User: I have a nanobody (VHH) designed against endoribonuclease YbeY from a Candidatus Fermentithermobacillaceae bacterium.

Target: MSDLAVELVCMCLEREGRGDRRWEVSVLFTSDAFIAELNREYRGIDGPTDVLSFALSEGEDSGFNEIEGMPDVLGDIVISLDTARAQARSAGKTLEEEIGLLLTHGTLHLLGYDHDTPPKEAAMWGRQDEILSAHFSGKRT

Starting nanobody: QVQLVESGGGLVQPGRSLRLSCAASGYISNFFYVAWYRQAPGKQRELVASIIGRRYILYADSVKGRFTISRDNGKNTVYLQMNSLKPEDTAVYYCNVYPNPYWGQGTQVTVSS

In silico complex, binder last:
């Protein structure tokens, strides 16, 4: 899981023109129970979800400054393994492929993509497909 | 299992400050999620503040601007600075980390005239 997370997050950053900096992204793999607590407390939604993203620009700032040579903090991604396993089974995909989708989705959200309108949704999906295809086609040969 | 020890509570007058500490014992690791919760008599335990990942901090609306959560990763210790305390802040305060199904004894904070 950690190797997959590093590869996909780095690939997202490179393809979005962010590869000239060092970035810090935190990823937590957890249960439906814990992600549901976060979903309720910080989004006002009852129940679990597959992924939550916490962009640093949306949270309380603790005095973060850009300093040469230090990683810039992008934010945090929380993924429910329970939901990911269920979604992978339902879609006929491996867990790794489903986790890859969720990681890519979460990272694009941290980078400022959203999907609250049909054009933005299509752009985000297109970007996700490009990144996932590049990563997983290299693994399947 | 991680054992957590809360300290720093006490009886204080409204408007005063306290600093709570949470030290881990036993198994030591860099925690991805650390948080302070509180439980007043007859109430459910509620989240007060959390640190997700390295620097993402969330506060309950009732404590924003008054409370500050921080951590010392080298000491595996979490702090809660509580300023401008109100009677409504009276509760037992607990820290927790994920994953950890166990709660410590907590530390009592009482804000009273």
């Amino acid at each position: 899981m950690s190797d997959l997370a590093v590869e996909l997050v780095c690939m997202c950053l490179e393809r979005e023109g962010r590869g000239d900096r060092r970035w810090e992204v935190s990823v937590l793999f957890t249960s439906d129970a814990f992600i549901a607590e976060l979903n309720r407390e910080y989004r006002g939604i009852d129940g679990p979800t597959d992924v939550l993203s916490f962009a640093l620009s949306e949270g309380e700032d603790s005095g973060f400054n850009e300093i040469e040579g230090m990683p810039d903090v992008l934010g945090d991604i929380v993924i429910s393994l329970d939901t990911a396993r269920a979604q992978a089974r339902s879609a006929g995909k491996t867990l790794e492929e489903e986790i890859g989708l969720l990681l890519t989705h979460g990272t694009l959200h941290l980078l400022g993509y959203d999907h609250d309108t049909p054009p933005k949704e299509a752009a985000m999906w297109g970007r996700q497909d490009e990144i996932l295809s590049a990563h997983f086609s290299g693994k399947r040969t | 299992q991680v054992q957590l020890v809360e300290s720093g509570g006490g009886l204080v007058q409204p408007g005063r400050s306290l600093r709570l500490s949470c030290a881990a014992s036993g198994y030591i690791s860099n925690f991805f999620y650390v948080a302070w919760y509180r439980q007043a008599p007859g109430k459910q335990r509620e989240l007060v503040a959390s640190i997700i990942g390295r620097r993402y901090i969330l506060y309950a609306d009732s404590v924003k601007g008054r409370f500050t959560i921080s951590r010392d990763n080298g000491k595996n210790t979490v702090y809660l600075q509580m300023n401008s305390l109100k009677p409504e802040d009276t509760a037992v305060y607990y820290c927790n980390v994920y994953p950890n199904p166990y709660w410590g004894q907590g530390t009592q904070v009482t804000v009273s005239s």

How does it sit?

Model: Every structure and outcome here is a prediction, with no experimental check. Numbering runs sequentially along each chain, not by an antibody scheme.

In CDR1, F32 rests on target strand residues S26, V27 and L28, and Y33 on target helix residues F34 and L38. CDR2 spreads from target E24 across F54 and Y42 to E60, while Y98 in CDR3 hydrogen-bonds to target T30. This design is our first reference.

User: What's F32→H + Y56→R + I57→V + Y59→E likely to do to binding?

Model: Likely diminish it. In the reference, F32 covers the target strand, Y56 lies on target F54, A55, L56 and G59, and I57 and Y59 meet target E60. The variant has no reliable pose, and no single mutation can be blamed.

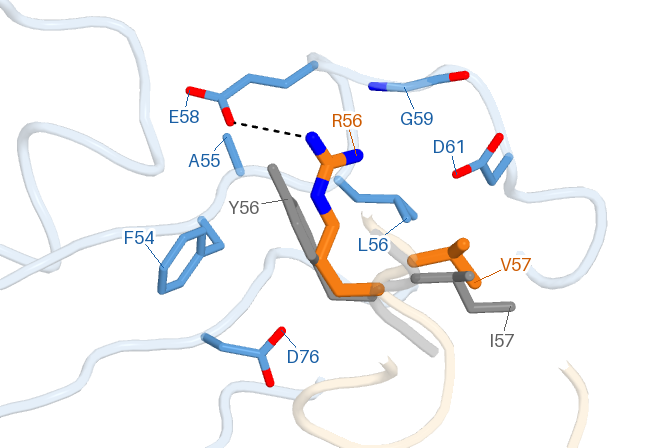
Y56→R and I57→V near target F54, A55 and L56, with old side chains gray, new ones orange and target residues blue. These views use one predicted model apiece and draw its polar contacts as dashes; the text goes by what most predictions agree on, which may be fewer bonds.

User: Does F32→Y + I52→R + Y56→A + Y98→L improve affinity?

Model: No, predicted affinity drops sharply. The pose becomes uncertain, but plausibly two aromatic contacts shrink while a charge arrives where I52 meets target F54 and D76.

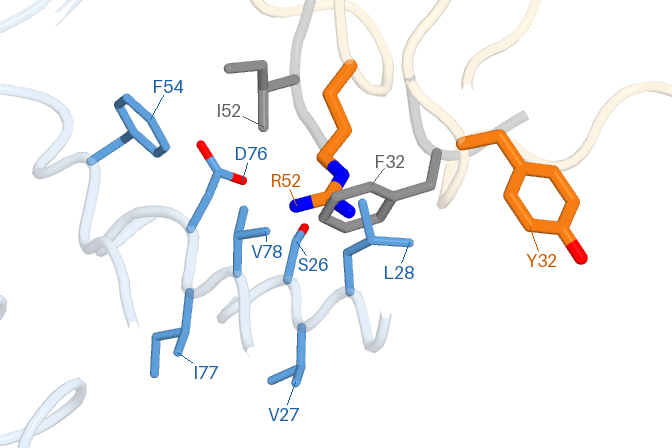
I52→R and F32→Y overlaid on the earlier pose, near target L28, F54 and D76.

User: Would swapping the reference for F32→L + Y33→E improve our hit?

Model: No, a predicted setback, with no dependable pose. Both CDR1 rings go, and glutamate may suit neither target F34 and L38 nor the acidic E37 and E41 beside them.

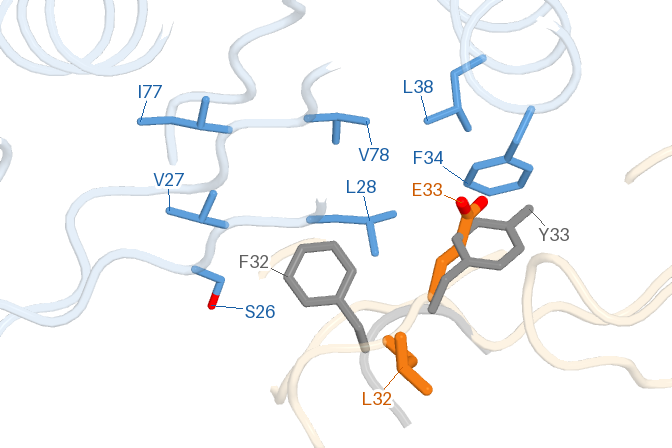
Y33→E and F32→L overlaid on the earlier pose, near target L28, F34 and L38.

User: Can Y33→K + R54→L be regarded as beneficial?

Model: Yes, highly beneficial in the prediction, and it becomes the reference. K33 keeps target F34, gives up L38 and forms salt bridges with E37 and E41. Binder L54 trades arginine's salt bridge to target E24 for packing on E24, V25, S26 and V73, plus a backbone hydrogen bond to D76. Binder F32 also gains target F34 and V78. Either mutation could be responsible, or both.

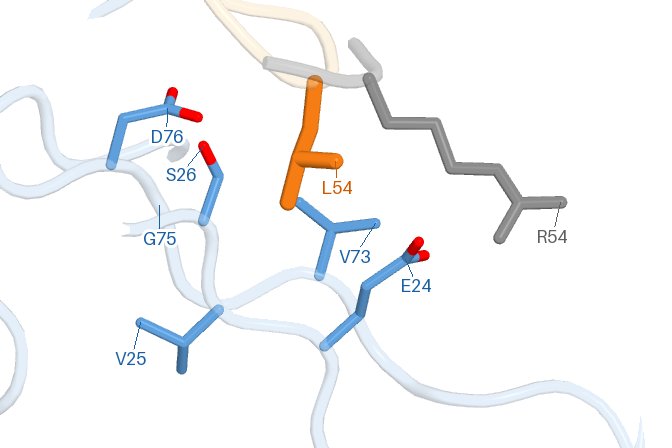
R54→L among target E24, V25, S26, V73 and D76.

User: Is L58→N a gain-of-affinity mutation?

Model: No, it greatly reduces predicted affinity. L58 leans on target Y42, and the variant finds no convincing pose. In this particular design, that nonpolar contact may help steady CDR2.

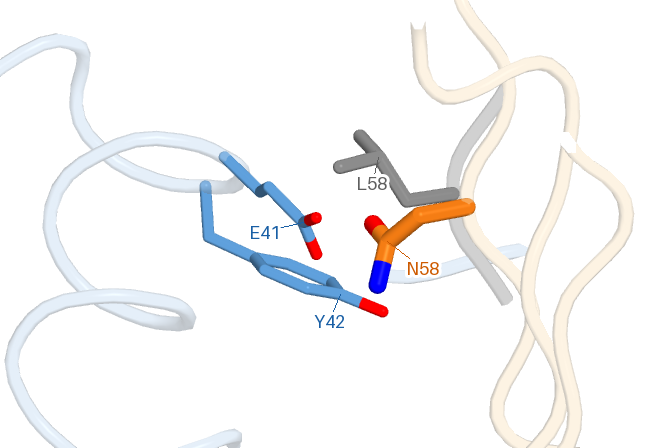
L58→N overlaid on the earlier pose, beside target E41 and Y42.

User: What's K33→L + L54→Y + L58→P + Y98→F likely to do?

Model: Likely weaken binding severely. The pose is unresolved, but these side chains cannot make K33's salt bridges or Y98's hydrogen bond to target T30, and proline may distort CDR2.

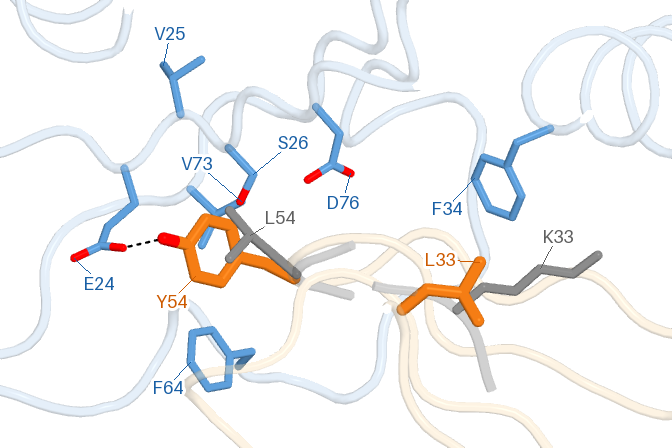
L54→Y and K33→L near target E24, F34, V73 and D76.

User: Does F32→H + Y98→T improve affinity?

Model: No, computed affinity falls steeply, and no firm pose emerges. F32 sits against target L28, F34 and V78, a greasy patch that probably suits polar histidine less well. Y98's contacts with target T30 and F34 are also at stake.

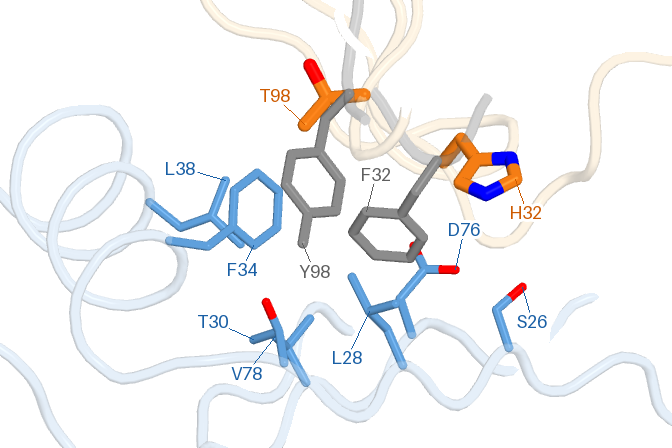
F32→H and Y98→T near target L28, T30, F34 and V78.

User: Would switching to K33→R improve our hit?

Model: No, a modelled setback. Like lysine, arginine touches target F34 and pairs with E37 and E41, so the contacts don't explain the loss.

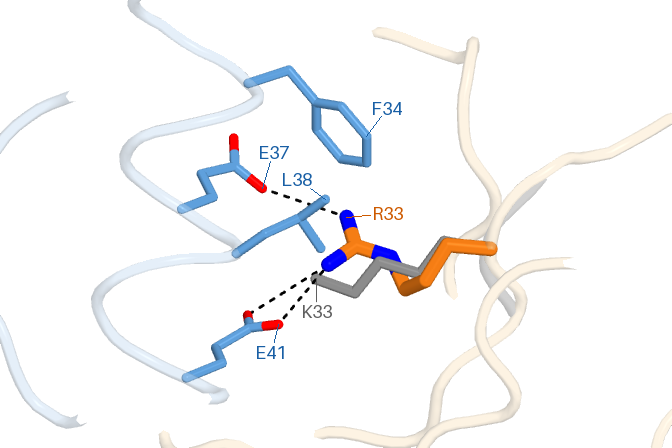
K33→R beside target F34, E37 and E41.

User: Is Y56→D beneficial?

Model: No, it is predicted to be very detrimental, leaving no trustworthy pose. Y56 lies against target Y42, F54, E58 and G59. Aspartate presumably loses the aromatic packing and brings negative charge to an acidic area.

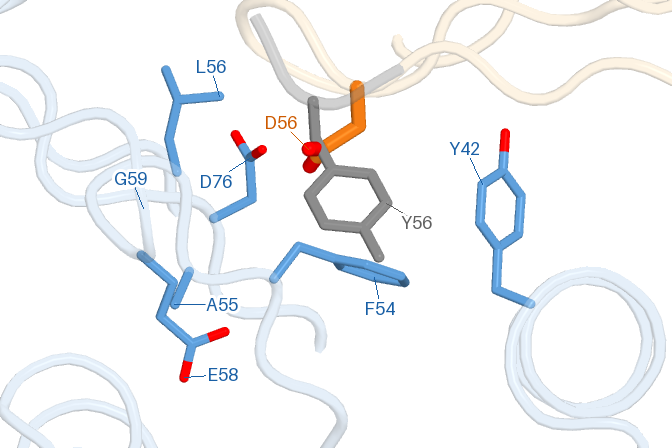
Y56→D near target Y42, F54, E58 and G59.

User: Is R55→G a gain-of-affinity mutation?

Model: Yes, predicted affinity improves, making this the reference. Arginine touches target L56, F64 and V73, whereas glycine only grazes L56. Lost contacts don't account for a gain, though glycine may let the CDR2 turn relax.

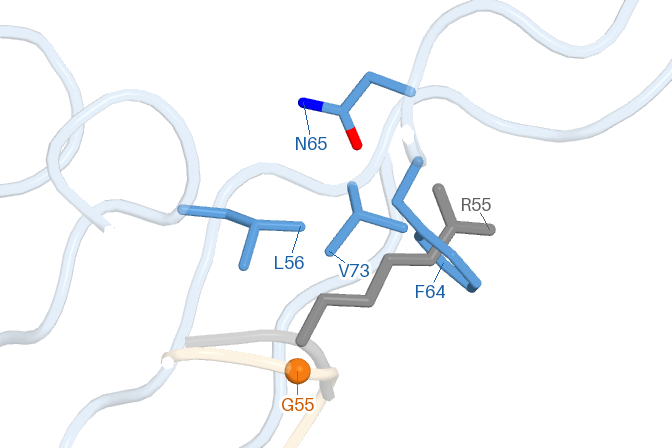
R55→G near target L56, F64 and V73.

User: What's F32→Y + S50→L + L54→R + Y56→S likely to do?

Model: Likely diminish binding greatly. With no settled pose the cause is unclear, but leucine cannot make S50's hydrogen bond to target Y42, and the packing of F32, L54 and Y56 is all put at risk.

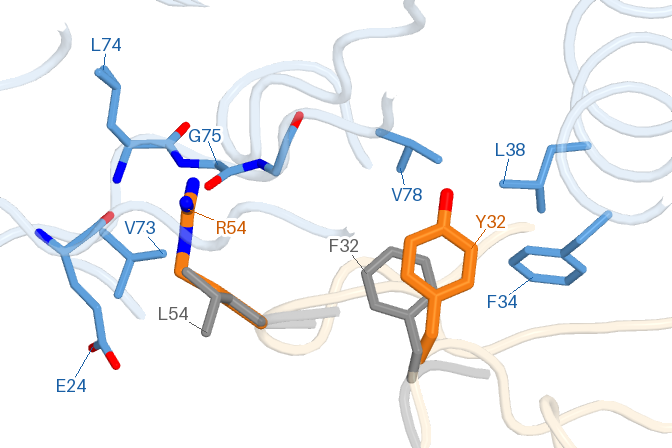
F32→Y and L54→R overlaid on the earlier pose, near target E24, F34, V73 and V78.

User: Does S50→D + L54→I + Y56→E + Y59→D improve affinity?

Model: No, expected affinity plunges, and the pose is undetermined. Three new acids probably clash with an acidic surface, as where binder Y59 meets target E60. Isoleucine's own effect can't be separated.

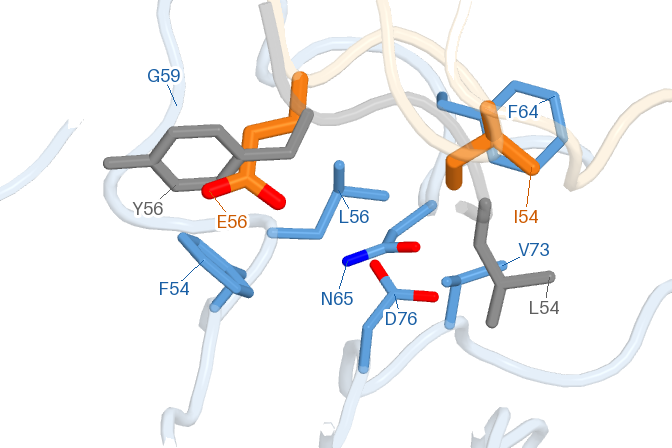
L54→I and Y56→E overlaid on the earlier pose, near target F54, V73 and D76.

User: Would moving to K33→Y + I57→T + L58→N + Y98→D improve our hit?

Model: Yes, a predicted improvement, and all four carry into the new reference. The restored Y33 replaces salt bridges with packing on target F34, L38 and E41 and a hydrogen bond to E41. N58 keeps target Y42 and also bonds to E41, as does binder S50. That network may be why L58→N, harmful alone in an earlier step, is tolerated here.

Not everything looks helpful. T57 lacks the earlier backbone bond to target E60, and D98 keeps target F34 but loses the T30 bond and sits near like-charged E37.

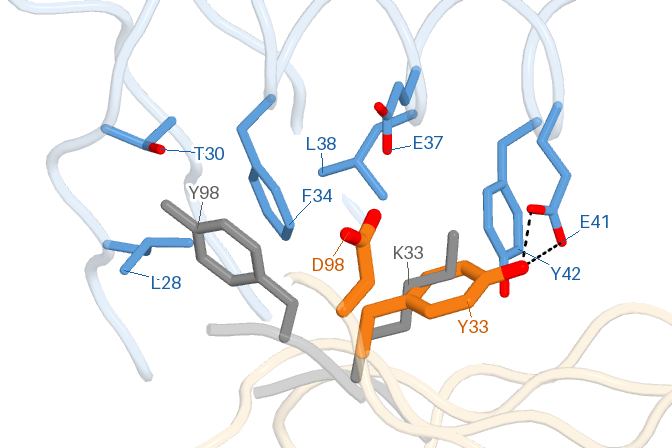
K33→Y and Y98→D near target T30, F34, E37, L38 and E41.

User: Can F32→V + Y33→F + L54→H + Y56→S be called beneficial?

Model: No, it is strongly detrimental in the prediction, with no credible pose. Four well-packed residues change together, including Y33, whose hydrogen bond to target E41 phenylalanine cannot make.

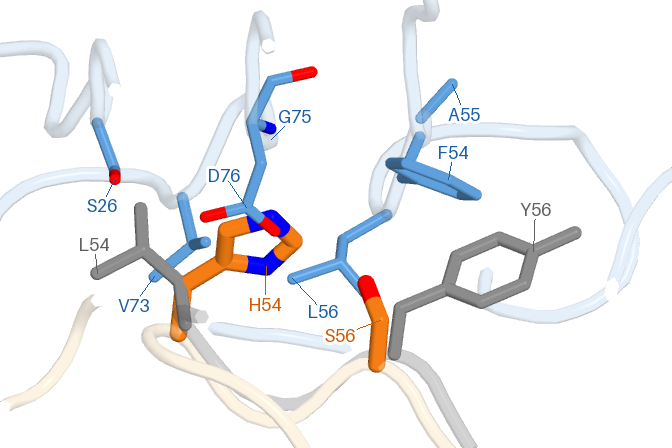
L54→H and Y56→S overlaid on the earlier pose, near target F54, V73 and D76.

User: Is P99→M a gain-of-affinity mutation?

Model: No, predicted affinity is essentially unchanged, so the reference stays. P99 has no lasting target contact. Methionine reaches target F34 and E37, and binder D98 is no longer close to E37, yet neither brings a clear benefit.

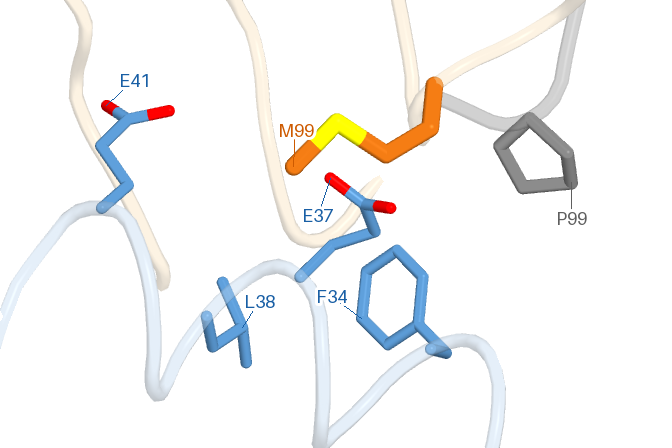
P99→M beside target F34 and E37.

User: What's G53→N + L54→G likely to do?

Model: Likely diminish binding substantially. N53 hydrogen-bonds to target D76, which glycine only brushes. But G54 loses leucine's packing on target E24, V25, S26, V73 and G75 and its backbone bond to D76, probably the greater cost. Binder N58 also lets go of target E41.

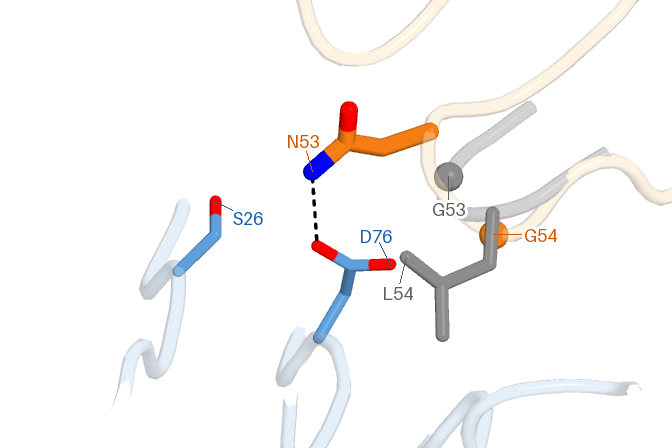
L54→G and G53→N near target S26 and D76, with the old binder overlaid on the new pose.

User: Does Y33→R + G53→K + L54→D + G55→R improve affinity?

Model: No, modelled affinity drops heavily. R33 forms salt bridges with target E37 and E41, and R55 with D76, but K53 hardly engages and D54 holds no stable contact. The pose shifts, pulling binder Y56 off target Y42 and L56. The new charge pairs apparently cannot replace the lost packing.

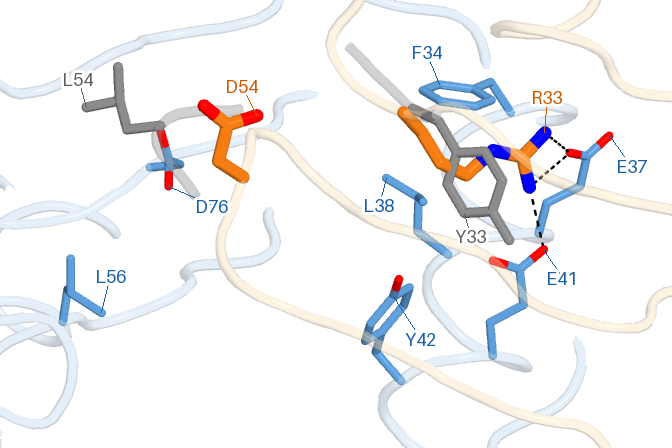
Y33→R and L54→D near target F34, E37, E41 and D76.

User: Which design comes out best?

Model: The one carrying R54→L + R55→G + I57→T + L58→N + Y98→D, with Y33 back as it began. It has a confidently modelled interface and is predicted to bind far better than the start.

Final nanobody: QVQLVESGGGLVQPGRSLRLSCAASGYISNFFYVAWYRQAPGKQRELVASIIGLGYTNYADSVKGRFTISRDNGKNTVYLQMNSLKPEDTAVYYCNVDPNPYWGQGTQVTVSS

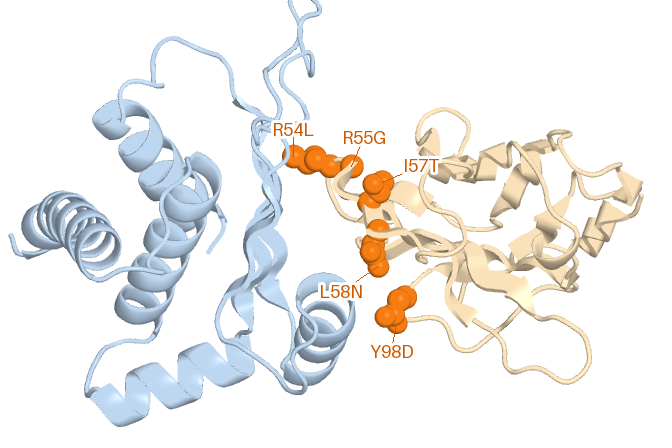
The final complex, with the target pale blue, the binder pale orange and side chains differing from the start as orange spheres.

User: What does this target want from a binder?

Model: The predictions favor nonpolar packing supported by neutral hydrogen bonds. Binder F32 covers target L28, F34, L38 and V78. L54 fits between target E24, S26 and V73 with its backbone bonded to D76, while I52 and Y56 meet target Y42 and F54. Every replacement of F32, L54 or Y56 fares worse, though only Y56 is changed alone.

Around target E41, they favor hydrogen-bond donors: Y33, S50 and, in that setting, N58. Lysine also works at binder position 33, better than arginine. Glycine beats arginine at 55, and methionine at 99 adds nothing evident.

They disfavor acid at binder position 56, clusters of new acids in CDR2, and giving up L54's packing for extra hydrogen bonds or salt bridges.